Biochemist: The target is a cyclodeaminase/cyclohydrolase domain-containing protein from Euryarchaeota: MNEGYLQILNSISSSKPTPGGGSVAALTLAHGHSLSVMVSRLTVNSDKWIDGHTVANNIISQSEKNISRCLTLANNDSSAFEGVMEAYRLPKDEEGSNIRSIAIRKATIEAAEAPLETMKFSLKFMHTLADLAKECNANALTDLASAAELGISACKMAEFNVRINIDHLSGDDIDSLQTASQNLLTECNQVMSEITQLYTNRLGW

The starting binder is a nanobody, numbered sequentially along its chain: QLQLVESGGGLVQAGGSMRLSCAASRNIRLFIMGWHRQAPGKQRELVAKIVFYDTDYADSVKGRFTISRDNTKNTVYLQMNSLKVEDTAVYYCAAEDPVEDKDYWGQGTQVTVSS

Folding the sequences together gives this model.
């Protein structure tokens, strides 16, 4: 366990700009998914929790795909940053040309769209946790609560990376990105409140 | 409009070190920042540039010079180590806005390396 994980931590802690906060947001979401699978396996392994088996079995069946998608999101975030750097390296625009300036704007928007996809996937994950929280194995509710904290944190961290890429741009496309990211953040917070109410009620907190 | 003001130049013995500073009048996060130099009788040449975390250096200064910046102070630095007589030049801070395709230059600071 520790050898492969240490390599990831060393990469994040390096002086290189990637992987950075946007990639870590996606990796955080992967950890959240892993905890939700643990909760789901503990649910299906006991007939006491039979009312949670349908949701838990679906989570288990999708687990490899969903964790893999989180890893893809992390890589795409790093790749989008490199795309911005590549655009900056283009030759200086000649008089009457805007090839580099257009490429920089395009790459910067793509660098915002990458963490926006992490936000979208975070919201989907939070909805899945809300369904699981209703009927999951009660002995695993704190692991579910931890998964929810990772999901909302992934959404928030990804939102920082959307914002920093578009905070100096303008246009209808930028307005749409800003609105989409703020709506996703609001929805994730609303679902987090729902999840919190479910597990606190079940735990007697 | 961007104004650039260099400081830190002067006389130094060969083998010595010197740090140049360039204060910008506004935020430089999105600019391509660089140092150029012009020795007597020669054309101005790029010494170092920085874009975000990406740095690039002229072959003649690699390993000896380090460009860095502090965006909270709107300042770019050139740390010059192991100075040679050949490094004697006027050093200019430059900024490029790649979206507007505008270049901005400081007035320059003299660096003189004596043997």
């Amino acid at each position: 366990m520790n050898e492969g994980y240490l390599q990831i931590l060393n990469s994040i802690s390096s002086s290189k700009p990637t992987p950075g906060g946007g990639s870590v947001a996606a990796l955080t979401l992967a950890h959240g998914h892993s905890l939700s699978v643990m909760v789901s396996r503990l649910t299906v392994n006991s007939d006491k929790w039979i009312d949670g088996h349908t949701v838990a079995n679906n989570i288990i069946s999708q687990s490899e795909k969903n964790i893999s998608r989180c890893l893809t999101l992390a890589n795409n975030d790093s790749s989008a940053f490199e795309g911005v750097m590549e655009a900056y390296r283009l030759p200086k625009d000649e008089e009457g040309s805007n090839i580099r300036s257009i490429a920089i704007r395009k790459a910067t928007i793509e660098a915002a769209e990458a963490p926006l996809e992490t936000m979208k996937f975070s919201l989907k994950f939070m909805h899945t946790l809300a369904d699981l929280a209703k009927e999951c194995n009660a002995n695993a509710l704190t692991d579910l609560a931890s998964a929810a904290e990772l999901g909302i944190s992934a959404c928030k961290m990804a939102e920082f990376n959307v914002r920093i890429n578009i905070d100096h741009l303008s246009g209808d496309d930028i307005d749409s990105l800003q609105t989409a990211s703020q709506n996703l953040l609001t929805e994730c917070n609303q679902v987090m409140s729902e999840i919190t109410q479910l597990y606190t009620n079940r735990l007697g907190w | 409009q961007l104004q650039l003001v260099e400081s830190g130049g002067g006389l130094v013995q060969a083998g010595g070190s010197m740090r140049l500073s360039c204060a910008a009048s506004r935020n430089i996060r999105l600019f391509i920042m660089g140092w150029h130099r012009q020795a007597p009788g020669k054309q101005r040449e790029l010494v170092a540039k920085i874009v975000f975390y990406d740095t690039d250096y002229a072959d003649s200064v690699k390993g000896r010079f380090t460009i860095s910046r502090d965006n909270t102070k709107n300042t770019v630095y050139l740390q010059m180590n192991s100075l040679k007589v050949e490094d004697t030049a006027v050093y200019y801070c430059a900024a490029e806005d790649p979206v507007e395709d505008k270049d901005y230059w400081g007035q320059g600071t003299q660096v003189t390396v004596s043997s």

Where does it sit?

Structural biologist: Against target helices and neighboring loops. All structures and outcomes here come from computation rather than experiment.

Biochemist: Binder aspartate 101 to asparagine: keep or toss?

Structural biologist: Keep; predicted binding improves, making this the running best. Aspartate forms a salt bridge with target Arg100 but lies against target Asp93. Asparagine only grazes that loop, so relieving repulsion probably outweighs losing the bridge.

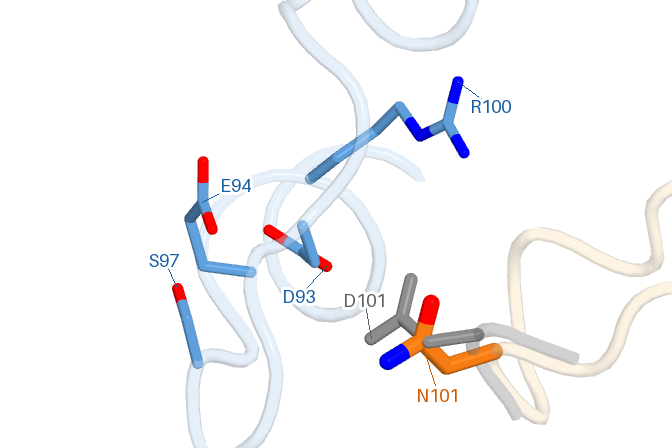
Binder aspartate 101 (gray) to asparagine (orange), with target Asp93, Ser97 and Arg100 (blue). In every panel, a dashed line is a polar contact in that particular model; the text counts only contacts that most of the models share.

Biochemist: Tighter or looser after isoleucine 32 to valine plus valine 99 to isoleucine?

Structural biologist: Neither, by prediction, so the running best stands. Position 32 still meets target Tyr88, and fuller contact between position 99 and target Ile104 brings no net benefit.

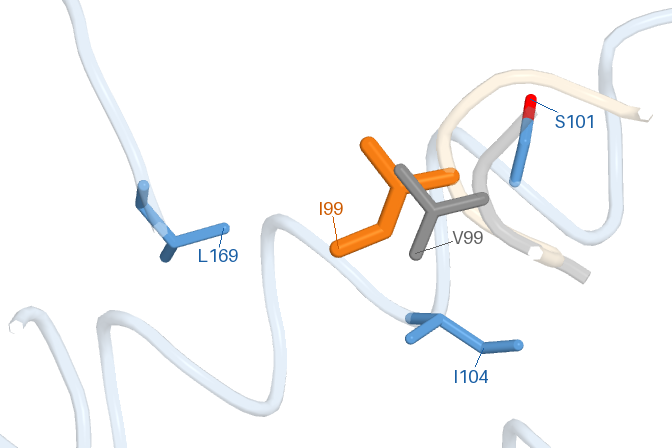
Valine 99 to isoleucine, with target Ser101, Ile104 and Leu169.

Biochemist: Would a variant with valine 51 to methionine and aspartate 54 to phenylalanine outcompete the running best?

Structural biologist: No, it is predicted to lose. Position 51 loses target Met85, while phenylalanine touches target Arg89 but cannot replace the salt bridge. Either could hurt.

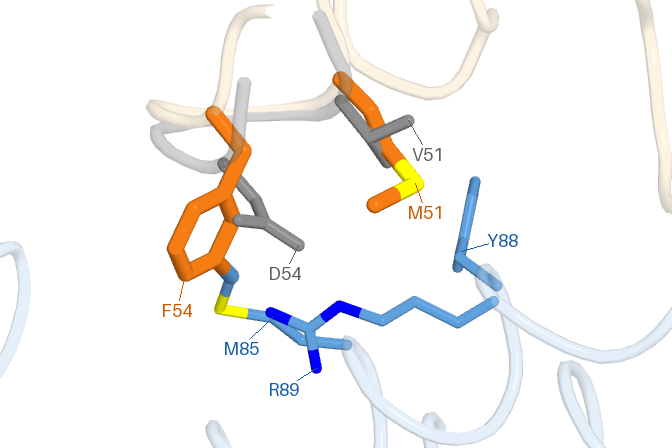
Valine 51 to methionine and aspartate 54 to phenylalanine, with target Met85, Tyr88 and Arg89.

Biochemist: Aspartate 54 to glutamate with proline 98 to alanine: gain, loss, or wash?

Structural biologist: A computed gain; both carry forward. Glutamate preserves the bridge to target Arg89. Alanine keeps target Tyr88 but gives up Arg100 and Ile104. Binder Asn101 gains a hydrogen bond to target Ser97's backbone, while binder Val51 loses target Met85. This variant cannot apportion the credit.

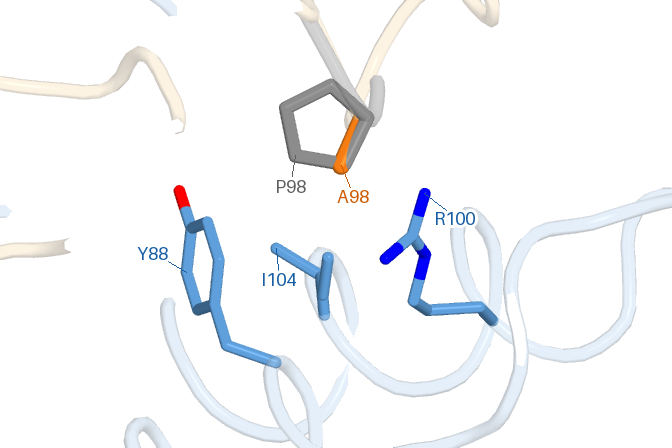
Proline 98 to alanine, with target Tyr88, Arg100 and Ile104.

Biochemist: Might valine 99 to leucine weaken binding?

Structural biologist: No; better binding is expected, and leucine stays. Valine only brushes the target, whereas leucine rests against its Ile104, Arg105 and Leu169, apparently reaching a largely hydrophobic patch.

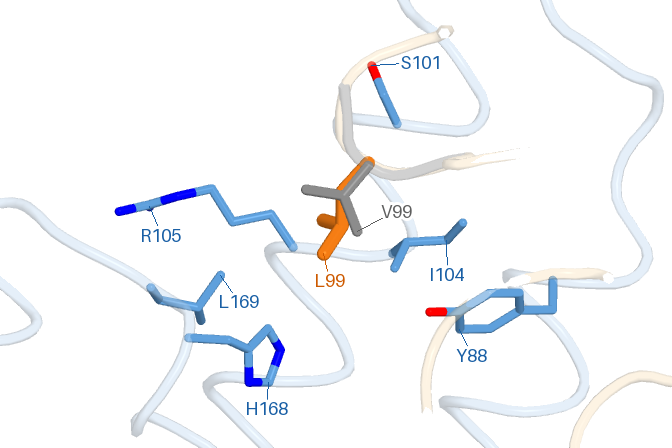
Valine 99 to leucine, with target Ile104, Arg105 and Leu169.

Biochemist: Could leucine 30 to methionine plus isoleucine 32 to valine give a tighter hold?

Structural biologist: No, the modelled hold stays similar, so neither is adopted. Position 30 keeps its backbone hydrogen bond to target Tyr88 and contact with target His168; position 32 still touches that tyrosine.

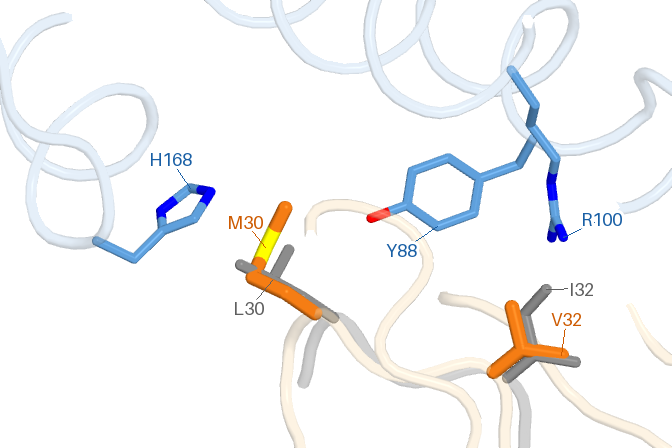
Leucine 30 to methionine and isoleucine 32 to valine, with target Tyr88 and His168.

Biochemist: Isoleucine 32 to lysine: keep or toss?

Structural biologist: Toss; predicted binding worsens. Lysine retains contact with target Tyr88 but brings positive charge near target Arg100, which probably repels it.

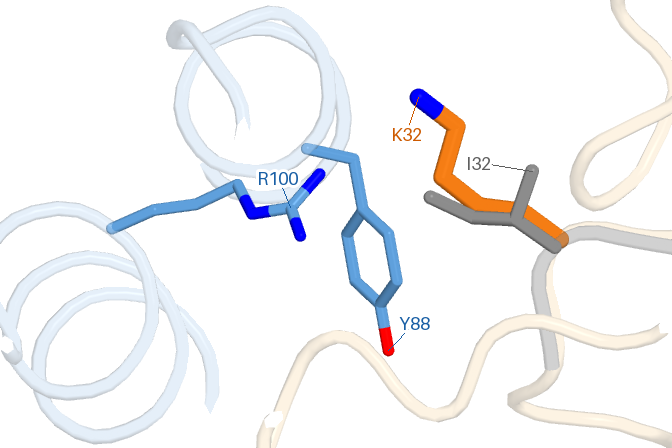
Isoleucine 32 to lysine, with target Tyr88 and Arg100.

Biochemist: Tighter or looser after phenylalanine 52 to isoleucine and glutamate 54 to glutamine?

Structural biologist: Looser, as modelled. Without its ring, position 52 loses target Val84, and position 54's salt bridge to target Arg89 becomes a hydrogen bond. Reduced packing and lost charge pairing may both contribute.

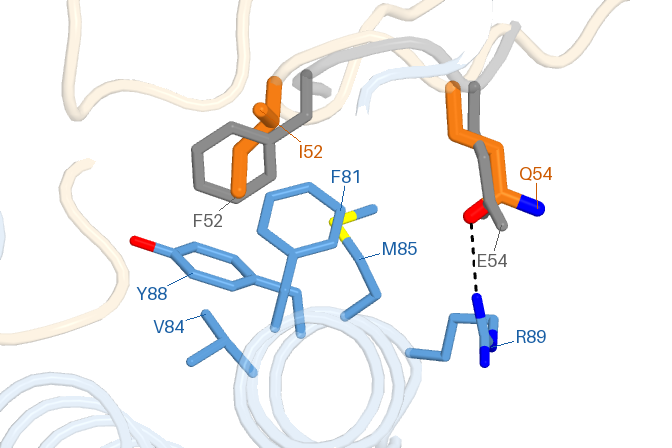
Phenylalanine 52 to isoleucine and glutamate 54 to glutamine, with target Val84, Met85, Tyr88 and Arg89.

Biochemist: Would the alanine 98 to methionine variant outcompete the running best?

Structural biologist: No, it is predicted to lose badly. Alanine sits against target Tyr88, perhaps with little room to spare. Methionine cannot be placed reliably, so crowding remains a guess.

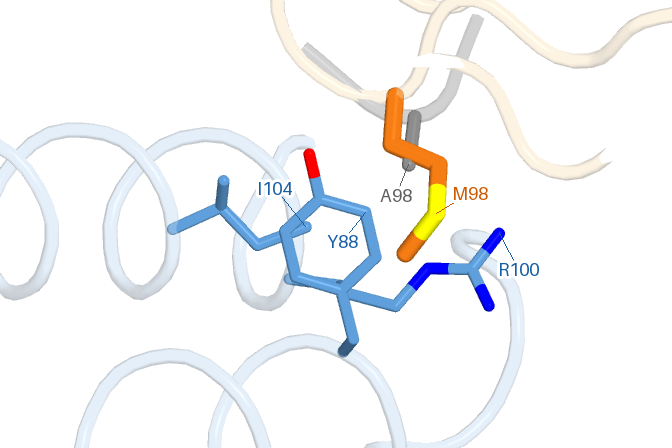
Alanine 98 to methionine, with target Tyr88, Arg100 and Ile104.

Biochemist: Quick check on valine 51 to methionine alone: gain, loss, or wash?

Structural biologist: A computed wash, so valine stays. Both touch target Tyr88. That casts suspicion on binder Phe54 in the earlier pair, although the background differs.

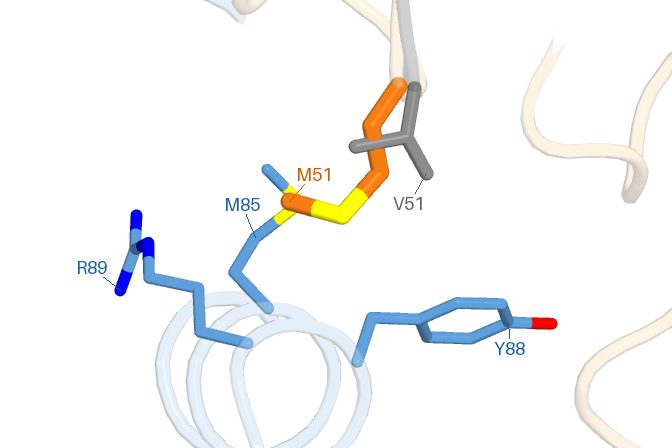
Valine 51 to methionine, with target Met85 and Tyr88.

Biochemist: Might arginine 29 to glycine plus tyrosine 53 to glycine weaken binding?

Structural biologist: Yes, poorer binding is expected. Arginine's salt bridge to target Asp167 and hydrogen bond to target Ile164's backbone vanish, as does tyrosine's contact with target Pro17. Glycine has no side chain to replace them.

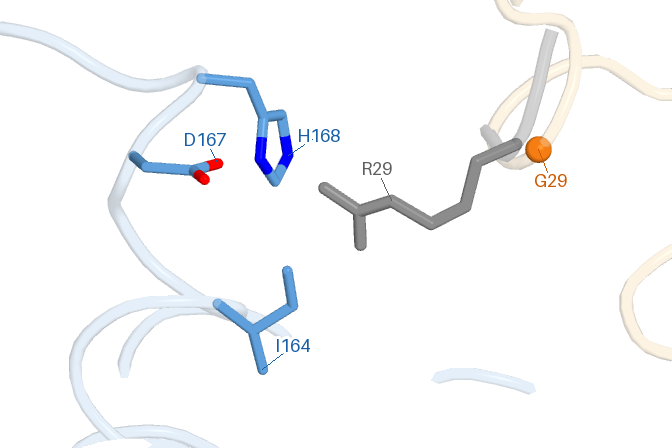
Arginine 29 to glycine, with target Ile164 and Asp167.

Biochemist: Could returning glutamate 54 to aspartate tighten the hold?

Structural biologist: No, the predicted hold stays similar, and glutamate remains. Either acid contacts target Met85 and pairs with target Arg89, suggesting that binder Ala98 drove the earlier joint gain.

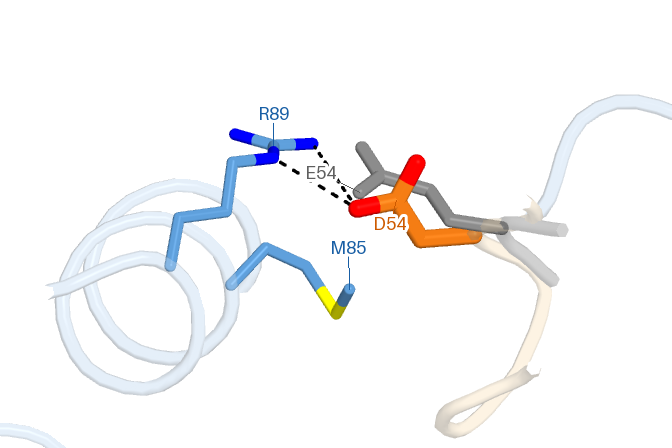
Glutamate 54 to aspartate, with target Met85 and Arg89.

Biochemist: Leucine 30 to isoleucine with asparagine 101 to arginine: keep or toss?

Structural biologist: Keep both; computed binding improves. Position 30 retains its contacts. Arginine gives up hydrogen bonds to target Asp93 and Asn98 but lies along both and target Ser101, still bonding to target Ser97. Binder Leu99 gains a backbone hydrogen bond to target Ser101. Neither mutation is isolated.

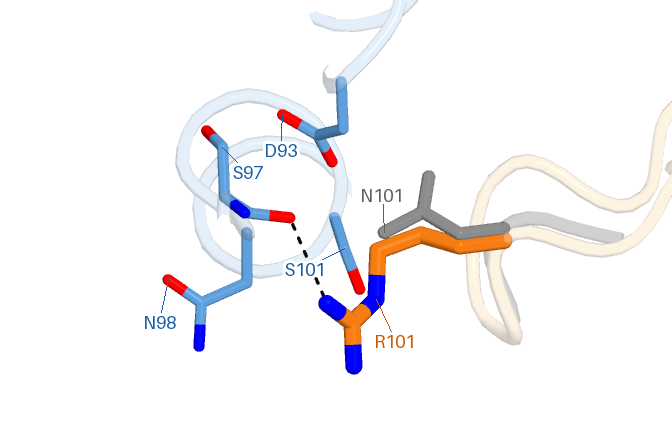
Asparagine 101 to arginine, with target Asp93, Ser97, Asn98 and Ser101.

Biochemist: Tighter or looser after arginine 29 to threonine and valine 51 to isoleucine?

Structural biologist: Looser, by prediction. Position 51 still meets target Tyr88, but short, neutral threonine loses arginine's links to target Ile164 and Asp167.

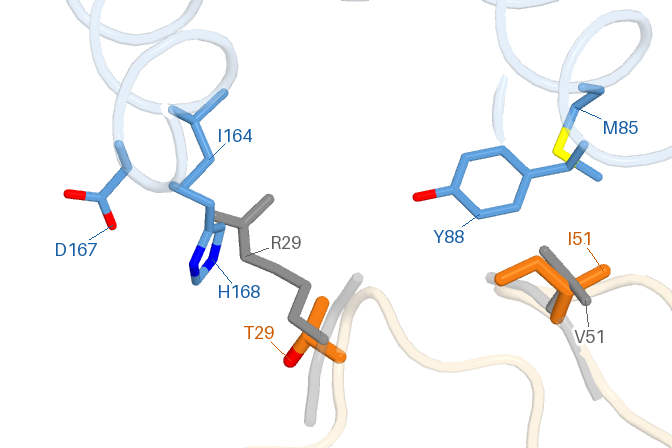
Arginine 29 to threonine and valine 51 to isoleucine, with target Tyr88, Ile164 and Asp167.

Biochemist: Would isoleucine 32 to glutamate plus arginine 101 to glutamine outcompete the running best?

Structural biologist: No, it is expected to lose. Glutamate trades contact with target Tyr88 for a salt bridge to target Arg100. Glutamine loses target Asp93 and hydrogen-bonds to target Ser101, while binder Leu99 loses its bond there. The new polar contacts apparently cannot compensate.

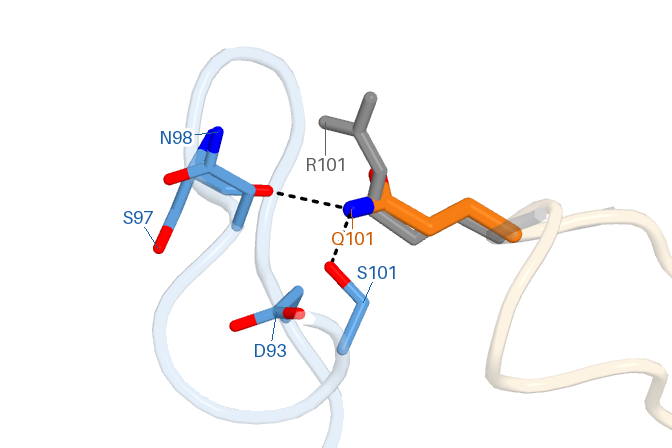
Arginine 101 to glutamine, with target Asp93, Asn98 and Ser101.

Biochemist: Leucine 99 to glycine: gain, loss, or wash?

Structural biologist: A predicted loss. Packing against target Ile104, Arg105 and Leu169 disappears along with the backbone hydrogen bond, probably leaving that patch uncovered.

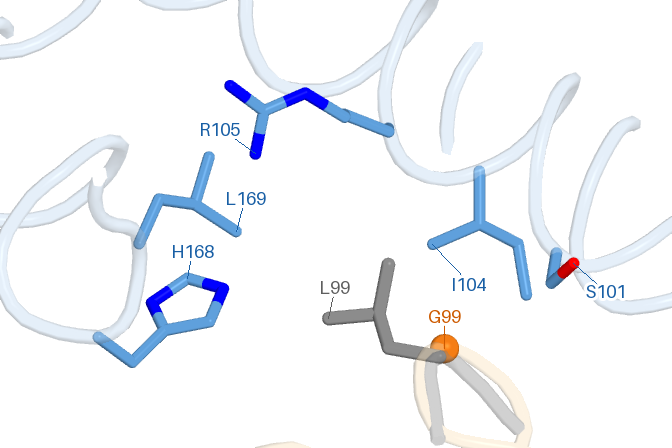
Leucine 99 to glycine, with target Ile104, Arg105 and Leu169.

Biochemist: Might valine 51 to isoleucine alone weaken binding?

Structural biologist: No; modelled binding is similar, and valine stays. Both contact target Tyr88, which points to losing binder Arg29 as the cost in the threonine variant.

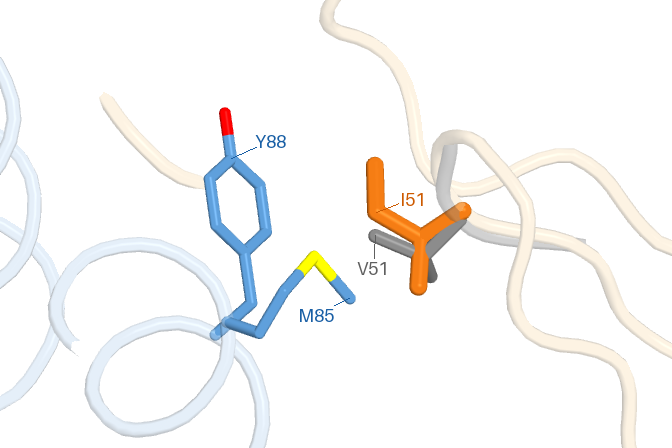
Valine 51 to isoleucine, with target Met85 and Tyr88.

Biochemist: Could valine 51 to phenylalanine plus leucine 99 to asparagine tighten the hold?

Structural biologist: No, the predicted hold is far looser. Asparagine abandons leucine's patch and hydrogen-bonds to target Tyr88. The new phenylalanine adds target Met85, but binder Phe52 loses target Tyr88. Both mutations may contribute.

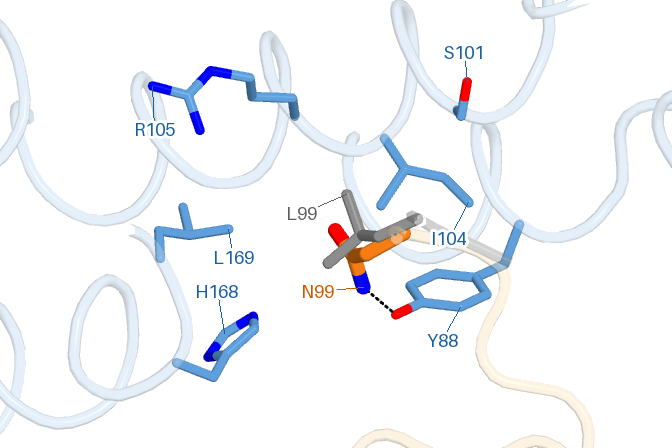
Leucine 99 to asparagine, with target Tyr88, Ile104, Arg105 and Leu169.

Biochemist: Which design is best overall?

Structural biologist: The one carrying Ile30, Glu54, Ala98, Leu99 and Arg101. Its interface is confidently modelled, and its predicted binding is far better than the start's: QLQLVESGGGLVQAGGSMRLSCAASRNIRIFIMGWHRQAPGKQRELVAKIVFYETDYADSVKGRFTISRDNTKNTVYLQMNSLKVEDTAVYYCAAEDALERKDYWGQGTQVTVSS

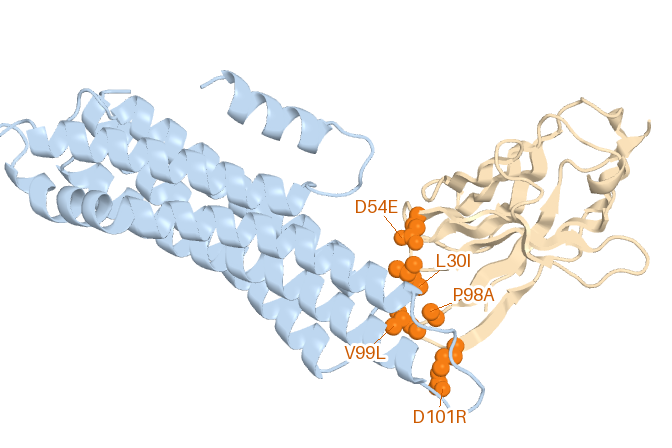
The final complex, with the target pale blue, the binder pale orange and changed side chains as orange spheres.

Biochemist: What does this target want from a binder?

Structural biologist: The predictions favor hydrophobic cover around target Met85 and Tyr88 from binder Ile32, Val51 and Phe52, with some latitude among aliphatic side chains, and leucine at 99 against target Ile104 and Leu169. They favor matched charges: binder Arg29 facing target Asp167, and either acid at 54 facing target Arg89. Binder Glu96 and Asp103 pair with target Arg100 and Lys92, though no variant probes them. Alanine suits position 98, and arginine at 101 does well alongside isoleucine at 30.

On the binder, they disfavor methionine's bulk at 98, aspartate at 101, glycine at 99, probably either charge at 32, and giving up the salt bridges at 29 or 54.